The target is a cyclophilin-like domain-containing protein.

Target sequence: MKIRIKDNSVRFRLTRSEVEEFGNTGHYASHTEFNGSKFGYALQVQDGISELQAGFTDNTITLYVPINLAEEWANTDKVGLANSYTLNSGKPLLLLLEKDFVCLDERSEDESDNYPNPKATIHE

Starting binder sequence: SEAARRARLELELSNVPSLFKYLARRLSKNLKKKGVDPEVAKVEVSGFEQEWKERYERIKAANQ

Predicted structure:
Amino acid sequence: MKIRIKDNSVRFRLTRSEVEEFGNTGHYASHTEFNGSKFGYALQVQDGISELQAGFTDNTITLYVPINLAEEWANTDKVGLANSYTLNSGKPLLLLLEKDFVCLDERSEDESDNYPNPKATIHE
Amino acid sequence: SEAARRARLELELSNVPSLFKYLARRLSKNLKKKGVDPEVAKVEVSGFEQEWKERYERIKAANQ
């Protein structure tokens, strides 16, 4: 499972088999291990919410998915879910849950401040 | 650590009702798709409910 943290945003991306596991169980988790600790990131169905929420507990980022949206997203061709969640501090936390597609790039982001791709073909 | 262990158990405990509700809905839908008799389906869902109830009590006991 892929996770991206950029500014005040969190994005989860799941492959076909990972979406199937999440759809079958209501849960999917991964971690990155370090010496003496682990950083976790998990996807979890949640009753009583209407949009994506997230928490950070025990070195684990958990993305909470409303039950009805989890059923729809896991069982249909729906690509993703996204919303801004207003934290108690008043700051927005941007949350994204997406299916990982072969050879699709994240070109919806502004790349004007990025370095040129050194492997890009100069065929203009 | 004990604090980290307790935090994991509390998180697991808070998740069990949501997981149960999701999985019970999924089981009910799958039984309907298979054409299972509604009374047989009730027995299946009741057994599933009991299994999750026991799981909840085990996690709760481990957090004490």

All structures and outcomes here come from comparing computer predictions of the complex, and none is measured.

We begin with Leu11Arg, at a position in the binder's first helix where leucine just grazes target Tyr64. As far as predicted binding goes, the mutation is detrimental. The variant cannot be placed reliably on the target, so there are no new contacts to explain the loss. The starting design remains our baseline, the best design so far, on which the next variant is built.

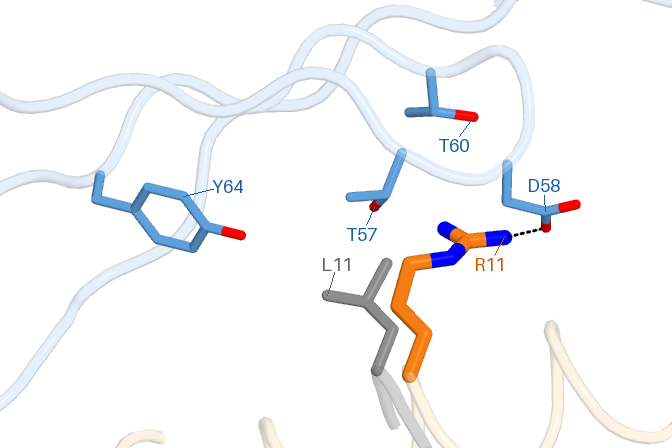
Leu11Arg near target Thr57, Asp58, Thr60 and Tyr64, with the old side chain gray, the new one orange and target residues blue. The close-ups each come from a single predicted structure, whose polar contacts are dashed; the discussion ignores those that don't recur across predictions.

Next comes Leu19Thr/Phe20Gly/Arg25Leu. On the binder, Leu19 rests against target Gly26 and Gln44, Phe20 has no lasting target contact, and Arg25 lies on target Ile67 while forming a salt bridge with Glu71. Owing to these mutations, the modelled complex strengthens greatly, and all three enter the baseline. Thr19 now hydrogen-bonds to target Gln44, and Leu25 leans on target Glu71. Binder Tyr22 and Lys29 also gain packing against target Ala70 and Glu71, respectively. A small hydroxyl side chain may suit the glutamine's amide better than leucine does, but we cannot credit any one mutation.

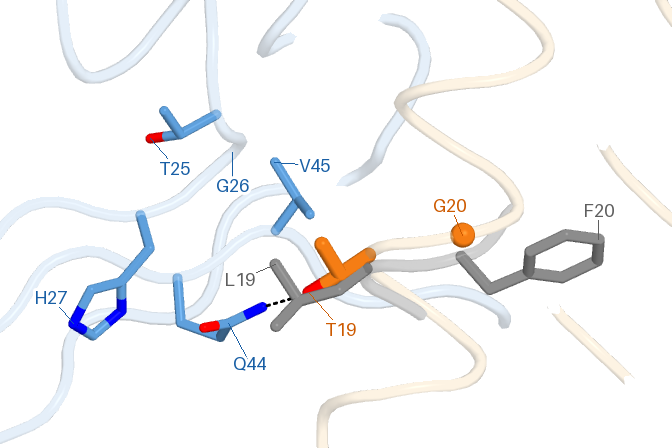
Leu19Thr and Phe20Gly, with target Thr25, Gly26, His27, Gln44 and Val45.

Asn15Tyr/Ser18Asp/Leu23Asn changes residues that touch target Gln44, Gln46 and Thr25, respectively. The serine also hydrogen-bonds to the backbone of target Asp47. In the presence of these mutations, predicted binding appears greatly diminished, and no dependable binding geometry emerges. An aspartate beside target Asp47 could be repelled, although the other two changes may also contribute.

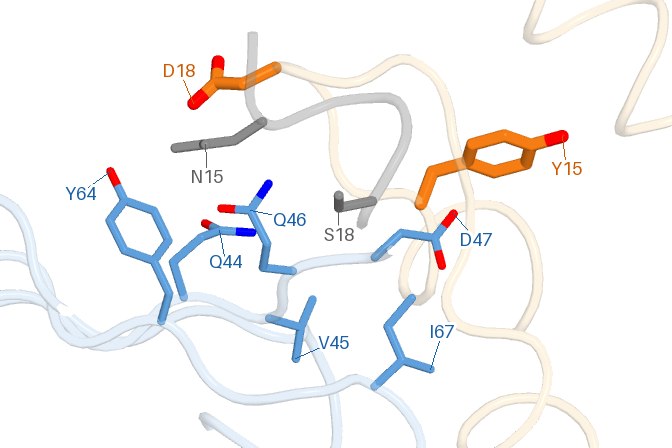
Ser18Asp and Asn15Tyr overlaid on the baseline pose, near target Gln44, Gln46 and Asp47.

Now consider Tyr22Trp/Leu25Lys/Lys29Ser. Binder Tyr22 hydrogen-bonds to the backbone of target Gly23 and nestles among Gly23, Thr25, Gly26, Val45, Ile67, Ala70 and Glu71. Binder Leu25 and Lys29 both touch target Glu71, the lysine forming a salt bridge. Binding-wise, the variant is predicted to be severely impaired. Trp22 keeps the hydrogen bond and most of the packing but loses target Thr25. Ser29 lets go of target Glu71, while Lys25 takes over the salt bridge. With so much preserved, the contacts do not readily explain the size of the loss.

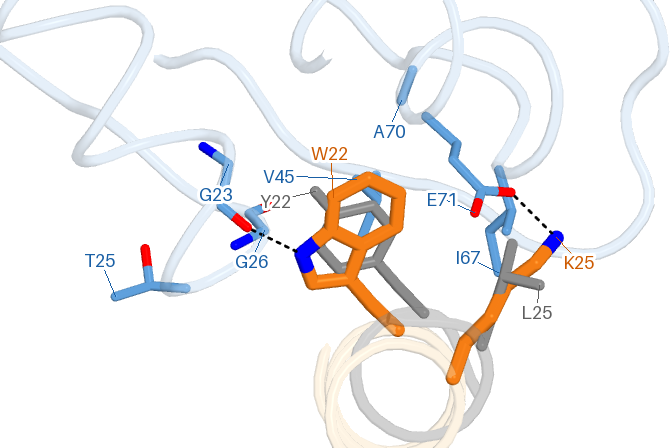
Tyr22Trp and Leu25Lys, with target residues including Gly23, Thr25, Ile67 and Glu71.

Ser18Glu alters only the serine that sits against target Gln46 and bonds to the Asp47 backbone. Computed affinity decreases sharply relative to the baseline, and the binder's placement becomes uncertain. Here we can assign the effect to one position. Glutamate is probably too long for a site where a short hydroxyl reaches the target backbone, and it brings negative charge toward target Asp47.

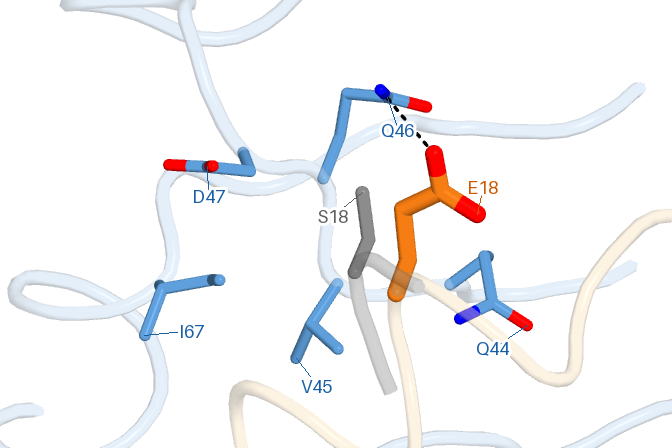
Ser18Glu, with target Gln44, Val45, Gln46, Asp47 and Ile67.

Thr19Ile/Arg26Lys/Glu44Arg spans both binder helices. Thr19 hydrogen-bonds to target Gln44, while Arg26 lies against target Gly23 and Asn24 and hydrogen-bonds to both. The binder's Glu44, in the second helix, has no regular partner on the target. For this variant, predicted binding is much lower. Ile19 touches target Gln44 without a hydrogen bond, Lys26 keeps only the bond to the target Gly23 backbone, and Arg44 adds no contact. Lost polar interactions are a plausible cause, since isoleucine lacks a hydroxyl and lysine cannot span acceptors as arginine's broad guanidinium group can.

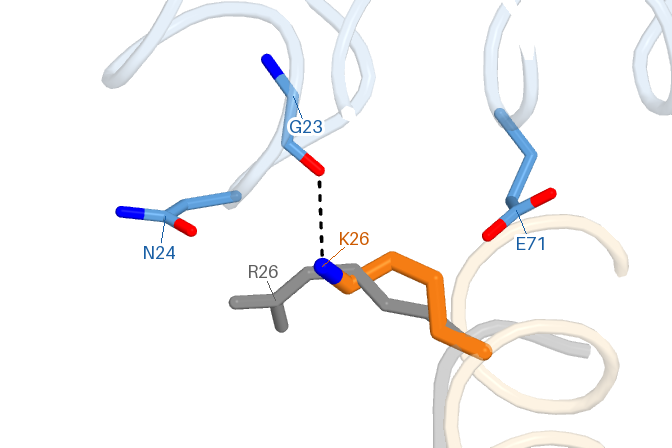
Arg26Lys beside target Gly23, Asn24 and Glu71.

Tyr22Leu/Arg26His replaces both binder residues that hydrogen-bond to the backbone of target Gly23. As far as binding the target goes, the pair is predicted to be highly detrimental. There is no trustworthy arrangement to inspect, so we reason from chemistry. Leucine lacks tyrosine's ring and hydroxyl, and histidine lacks arginine's reach, so either could loosen this part of the interface.

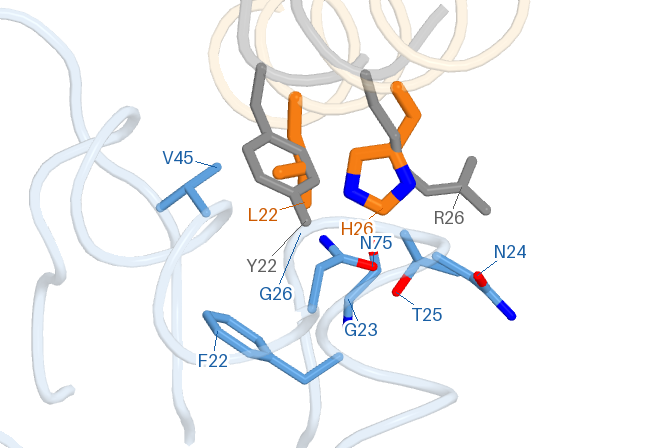
Tyr22Leu and Arg26His overlaid on the baseline pose, near target Gly23, Asn24, Thr25 and Gly26.

In Ser18Asp/Lys21Arg/Arg26Met, the serine starts out against target Gln46 and Asp47, and the arginine against target Gly23 and Asn24. Binder Lys21 touches target Ile67 and forms a salt bridge with Asp47. Owing to these mutations, the predicted complex weakens greatly, and its geometry is left unresolved. Position 21 keeps its charge, so suspicion falls more naturally on the acid at 18 and the loss of hydrogen-bond donors at 26, though neither is isolated.

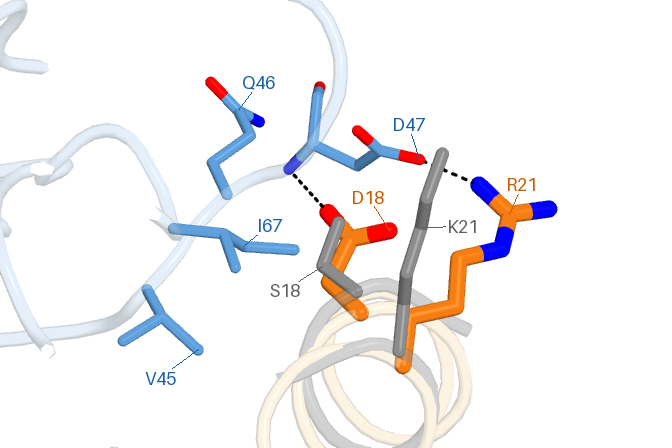
Ser18Asp and Lys21Arg, with target Val45, Gln46, Asp47 and Ile67.

Leu11Ser/Leu23Ala shortens two binder leucines, the first brushing target Thr57 and Tyr64 and the second resting on target Thr25. With these mutations present, modelled binding appears diminished. Neither new residue keeps a persistent contact with the target. This suggests that even modest packing is worth having, although serine's weaker preference for helices could also matter.

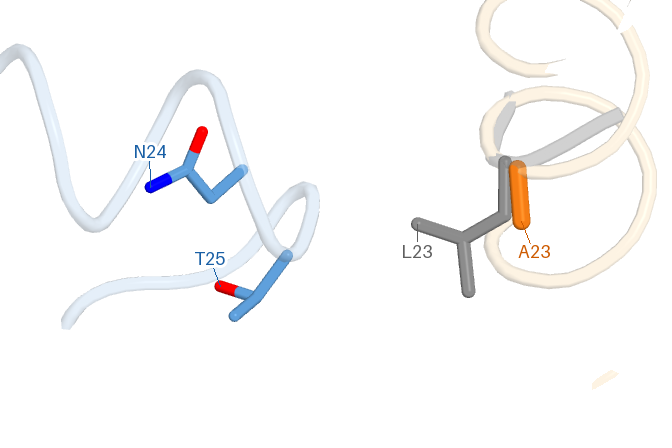
Leu23Ala beside target Asn24 and Thr25.

Val43Arg/Phe48Leu/Arg55Pro lies in the binder's second helix, where none of the three original residues consistently touches the target. In terms of predicted binding, the variant is impaired. The new residues also stay off the target, and binder Leu25 even gains packing against target Ile67 and Asn68, so the contacts do not explain the result. An effect on the binder's fold is possible, since proline tends to disrupt helices.

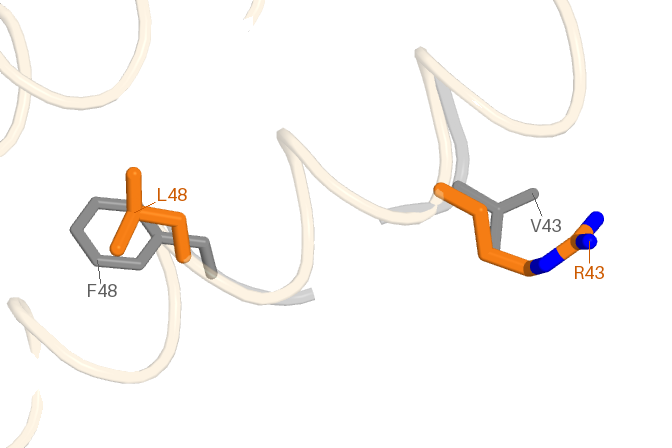
Val43Arg and Phe48Leu, with no target residue near enough to draw.

Pro17Arg returns us to the first helix, at a proline with no stable target contact. For this mutation, predicted binding is higher, and it joins the baseline. Arg17 forms a salt bridge with target Asp47, and binder Ser14 gains a hydrogen bond to target Gln46. The positive charge probably complements this acidic loop, and removing proline may also make the helix more regular.

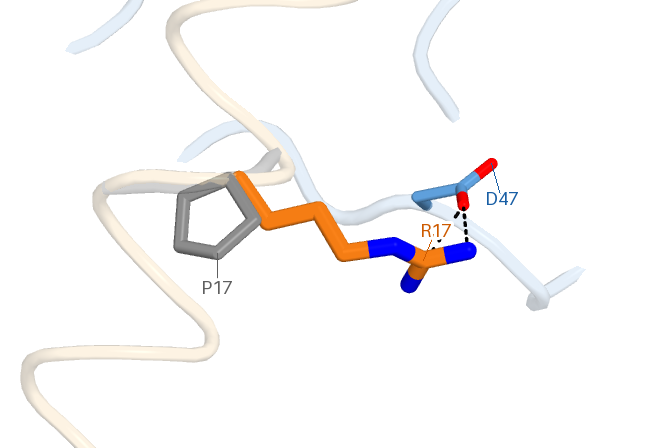
Pro17Arg beside target Asp47.

Take Arg8Asp/Arg17Val/Tyr22Phe next. Binder Arg8 lightly touches target Asp58, Arg17 pairs with target Asp47, and Tyr22 bonds to the target Gly23 backbone amid its broad packing. Where predicted binding is concerned, the combination is detrimental. Asp8 puts a like charge near target Asp58, and Val17 loses the salt bridge. Phe22 retains most of the packing but gives up the hydrogen bond and target Thr25. Any of these costs might outweigh the contacts gained by binder Ser18 with target Val45 and Gln46, and by binder Lys21 with target Ile67.

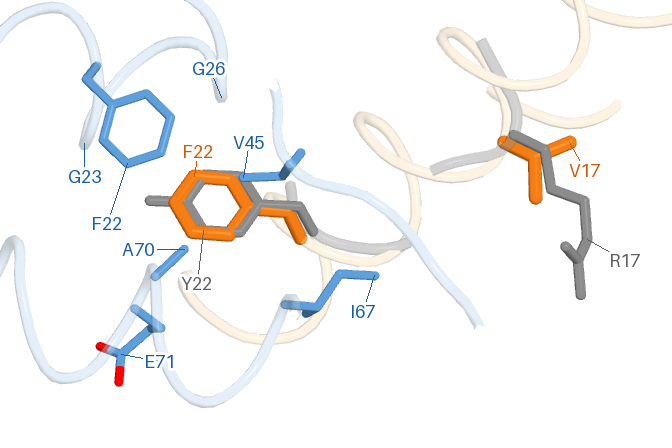
Tyr22Phe and Arg17Val, with target residues including Gly23, Val45, Ile67 and Ala70.

We now meet Leu11Arg on the current baseline, where the leucine skims target Thr57 and Tyr64. With this mutation, the modelled complex stays about as strong as before, and the baseline is kept. Arg11 hydrogen-bonds to target Gln46 and Tyr64 and lies against the tyrosine, while binder Ser18 adds contacts with target Gln46 and Asp47. The cost of desolvating and ordering arginine may offset these gains. Recall that this mutation was unfavorable in the starting design, so its effect depends on the surrounding sequence.

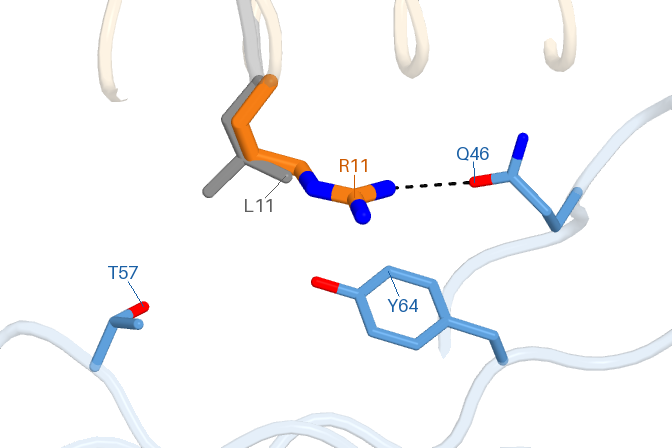
Leu11Arg, with target Gln46, Thr57 and Tyr64.

Ser18Leu/Arg26Tyr replaces the serine bonded to the target Asp47 backbone and the arginine bonded to target Gly23 and Asn24. In the presence of this pair, computed binding appears greatly diminished, with no credible placement of the binder. Leucine is uncharged, so any harm at position 18 would probably come from bulk or the missing hydroxyl. Tyrosine, for its part, is unlikely to reproduce arginine's hydrogen bonds.

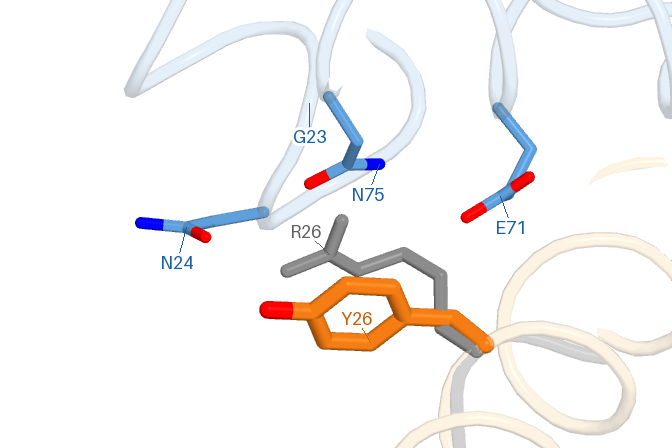
Arg26Tyr overlaid on the baseline pose, with target Gly23, Asn24, Glu71 and Asn75.

Lys32Ala trims a first-helix lysine that has no sustained contact with the target. Binding-wise, the variant is predicted to be essentially unchanged, and it is not carried forward. Alanine makes no contact either, as we would expect of a position outside the interface.

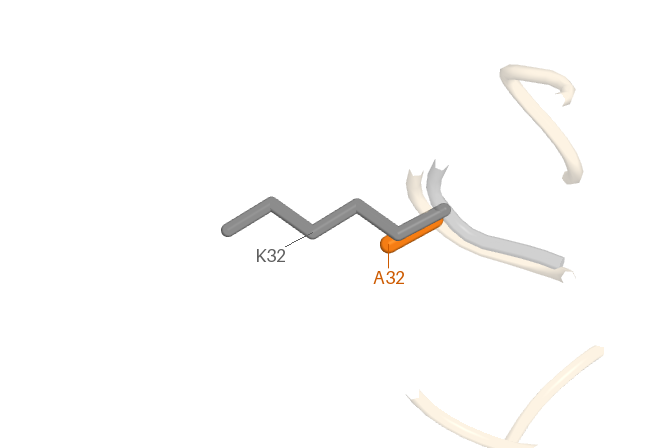
Lys32Ala, with no target residue close enough to show.

Leu11Arg/Phe48Leu changes the leucine that grazes target Thr57 and Tyr64, together with a second-helix phenylalanine that does not engage the target. Predicted affinity increases relative to the baseline, and both mutations are kept. Arg11 again bonds to target Gln46 and Tyr64. Binder Ser18 gains a hydrogen bond to target Gln46 and packing against Val45 and Asp47, while binder Tyr22 loses target Thr25. Since Leu11Arg alone was neutral on this baseline, Phe48Leu appears to make the difference, at least alongside Arg11. Leu48 has no lasting target contact, so it may act indirectly through the packing of the binder's helices.

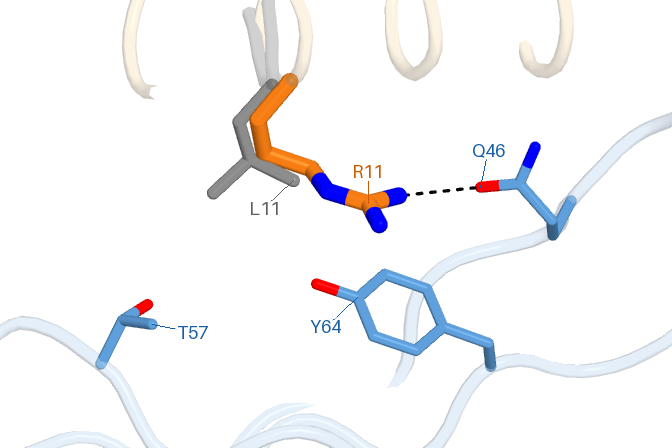
Leu11Arg in the Leu11Arg/Phe48Leu variant, with target Gln46, Thr57 and Tyr64.

This variant is the best overall. It carries Leu11Arg/Pro17Arg/Leu19Thr/Phe20Gly/Arg25Leu/Phe48Leu and is predicted to bind far better than the starting design.

Final binder sequence: SEAARRARLERELSNVRSTGKYLALRLSKNLKKKGVDPEVAKVEVSGLEQEWKERYERIKAANQ

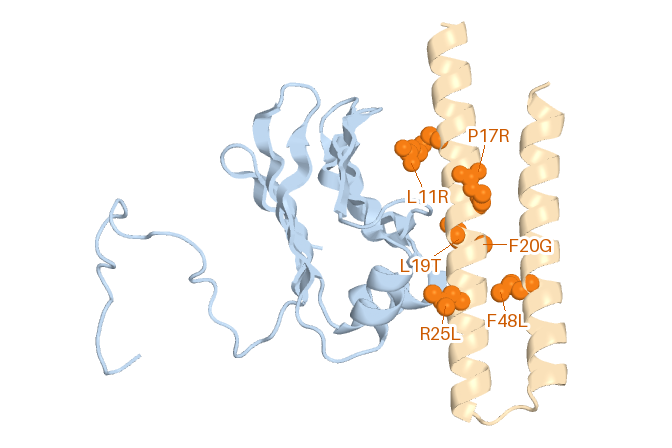
The whole final complex, with the target pale blue, the binder pale orange and side chains that differ from the start as orange spheres.

For this target, the predictions favor an interface carried by the binder's first helix. They prefer a small serine at 18 against target Gln46 and Asp47, a tyrosine at 22 that packs broadly and bonds to the target Gly23 backbone, and an arginine at 26 spanning target Gly23 and Asn24. Around these, they favor threonine at 19 for target Gln44, and leucines at 23 and 25 for target Thr25 and Glu71. Most of these preferences are inferred from combined mutations.

Positive side chains suit the target's acids, with binder Arg8, Lys21 and Lys29 pairing with target Asp58, Asp47 and Glu71, respectively. Arginine is also favored over proline at 17, although its salt bridge is not among the final design's contacts. Arginine at 11 reaches target Gln46 and Tyr64, but comes out ahead only with leucine at binder position 48. The predictions argue against acidic or bulky residues at 18, against giving up hydrogen bonds at 19, 22 or 26, and, more tentatively, against an acid at 8, short side chains at 11 and 23, or proline within the second helix.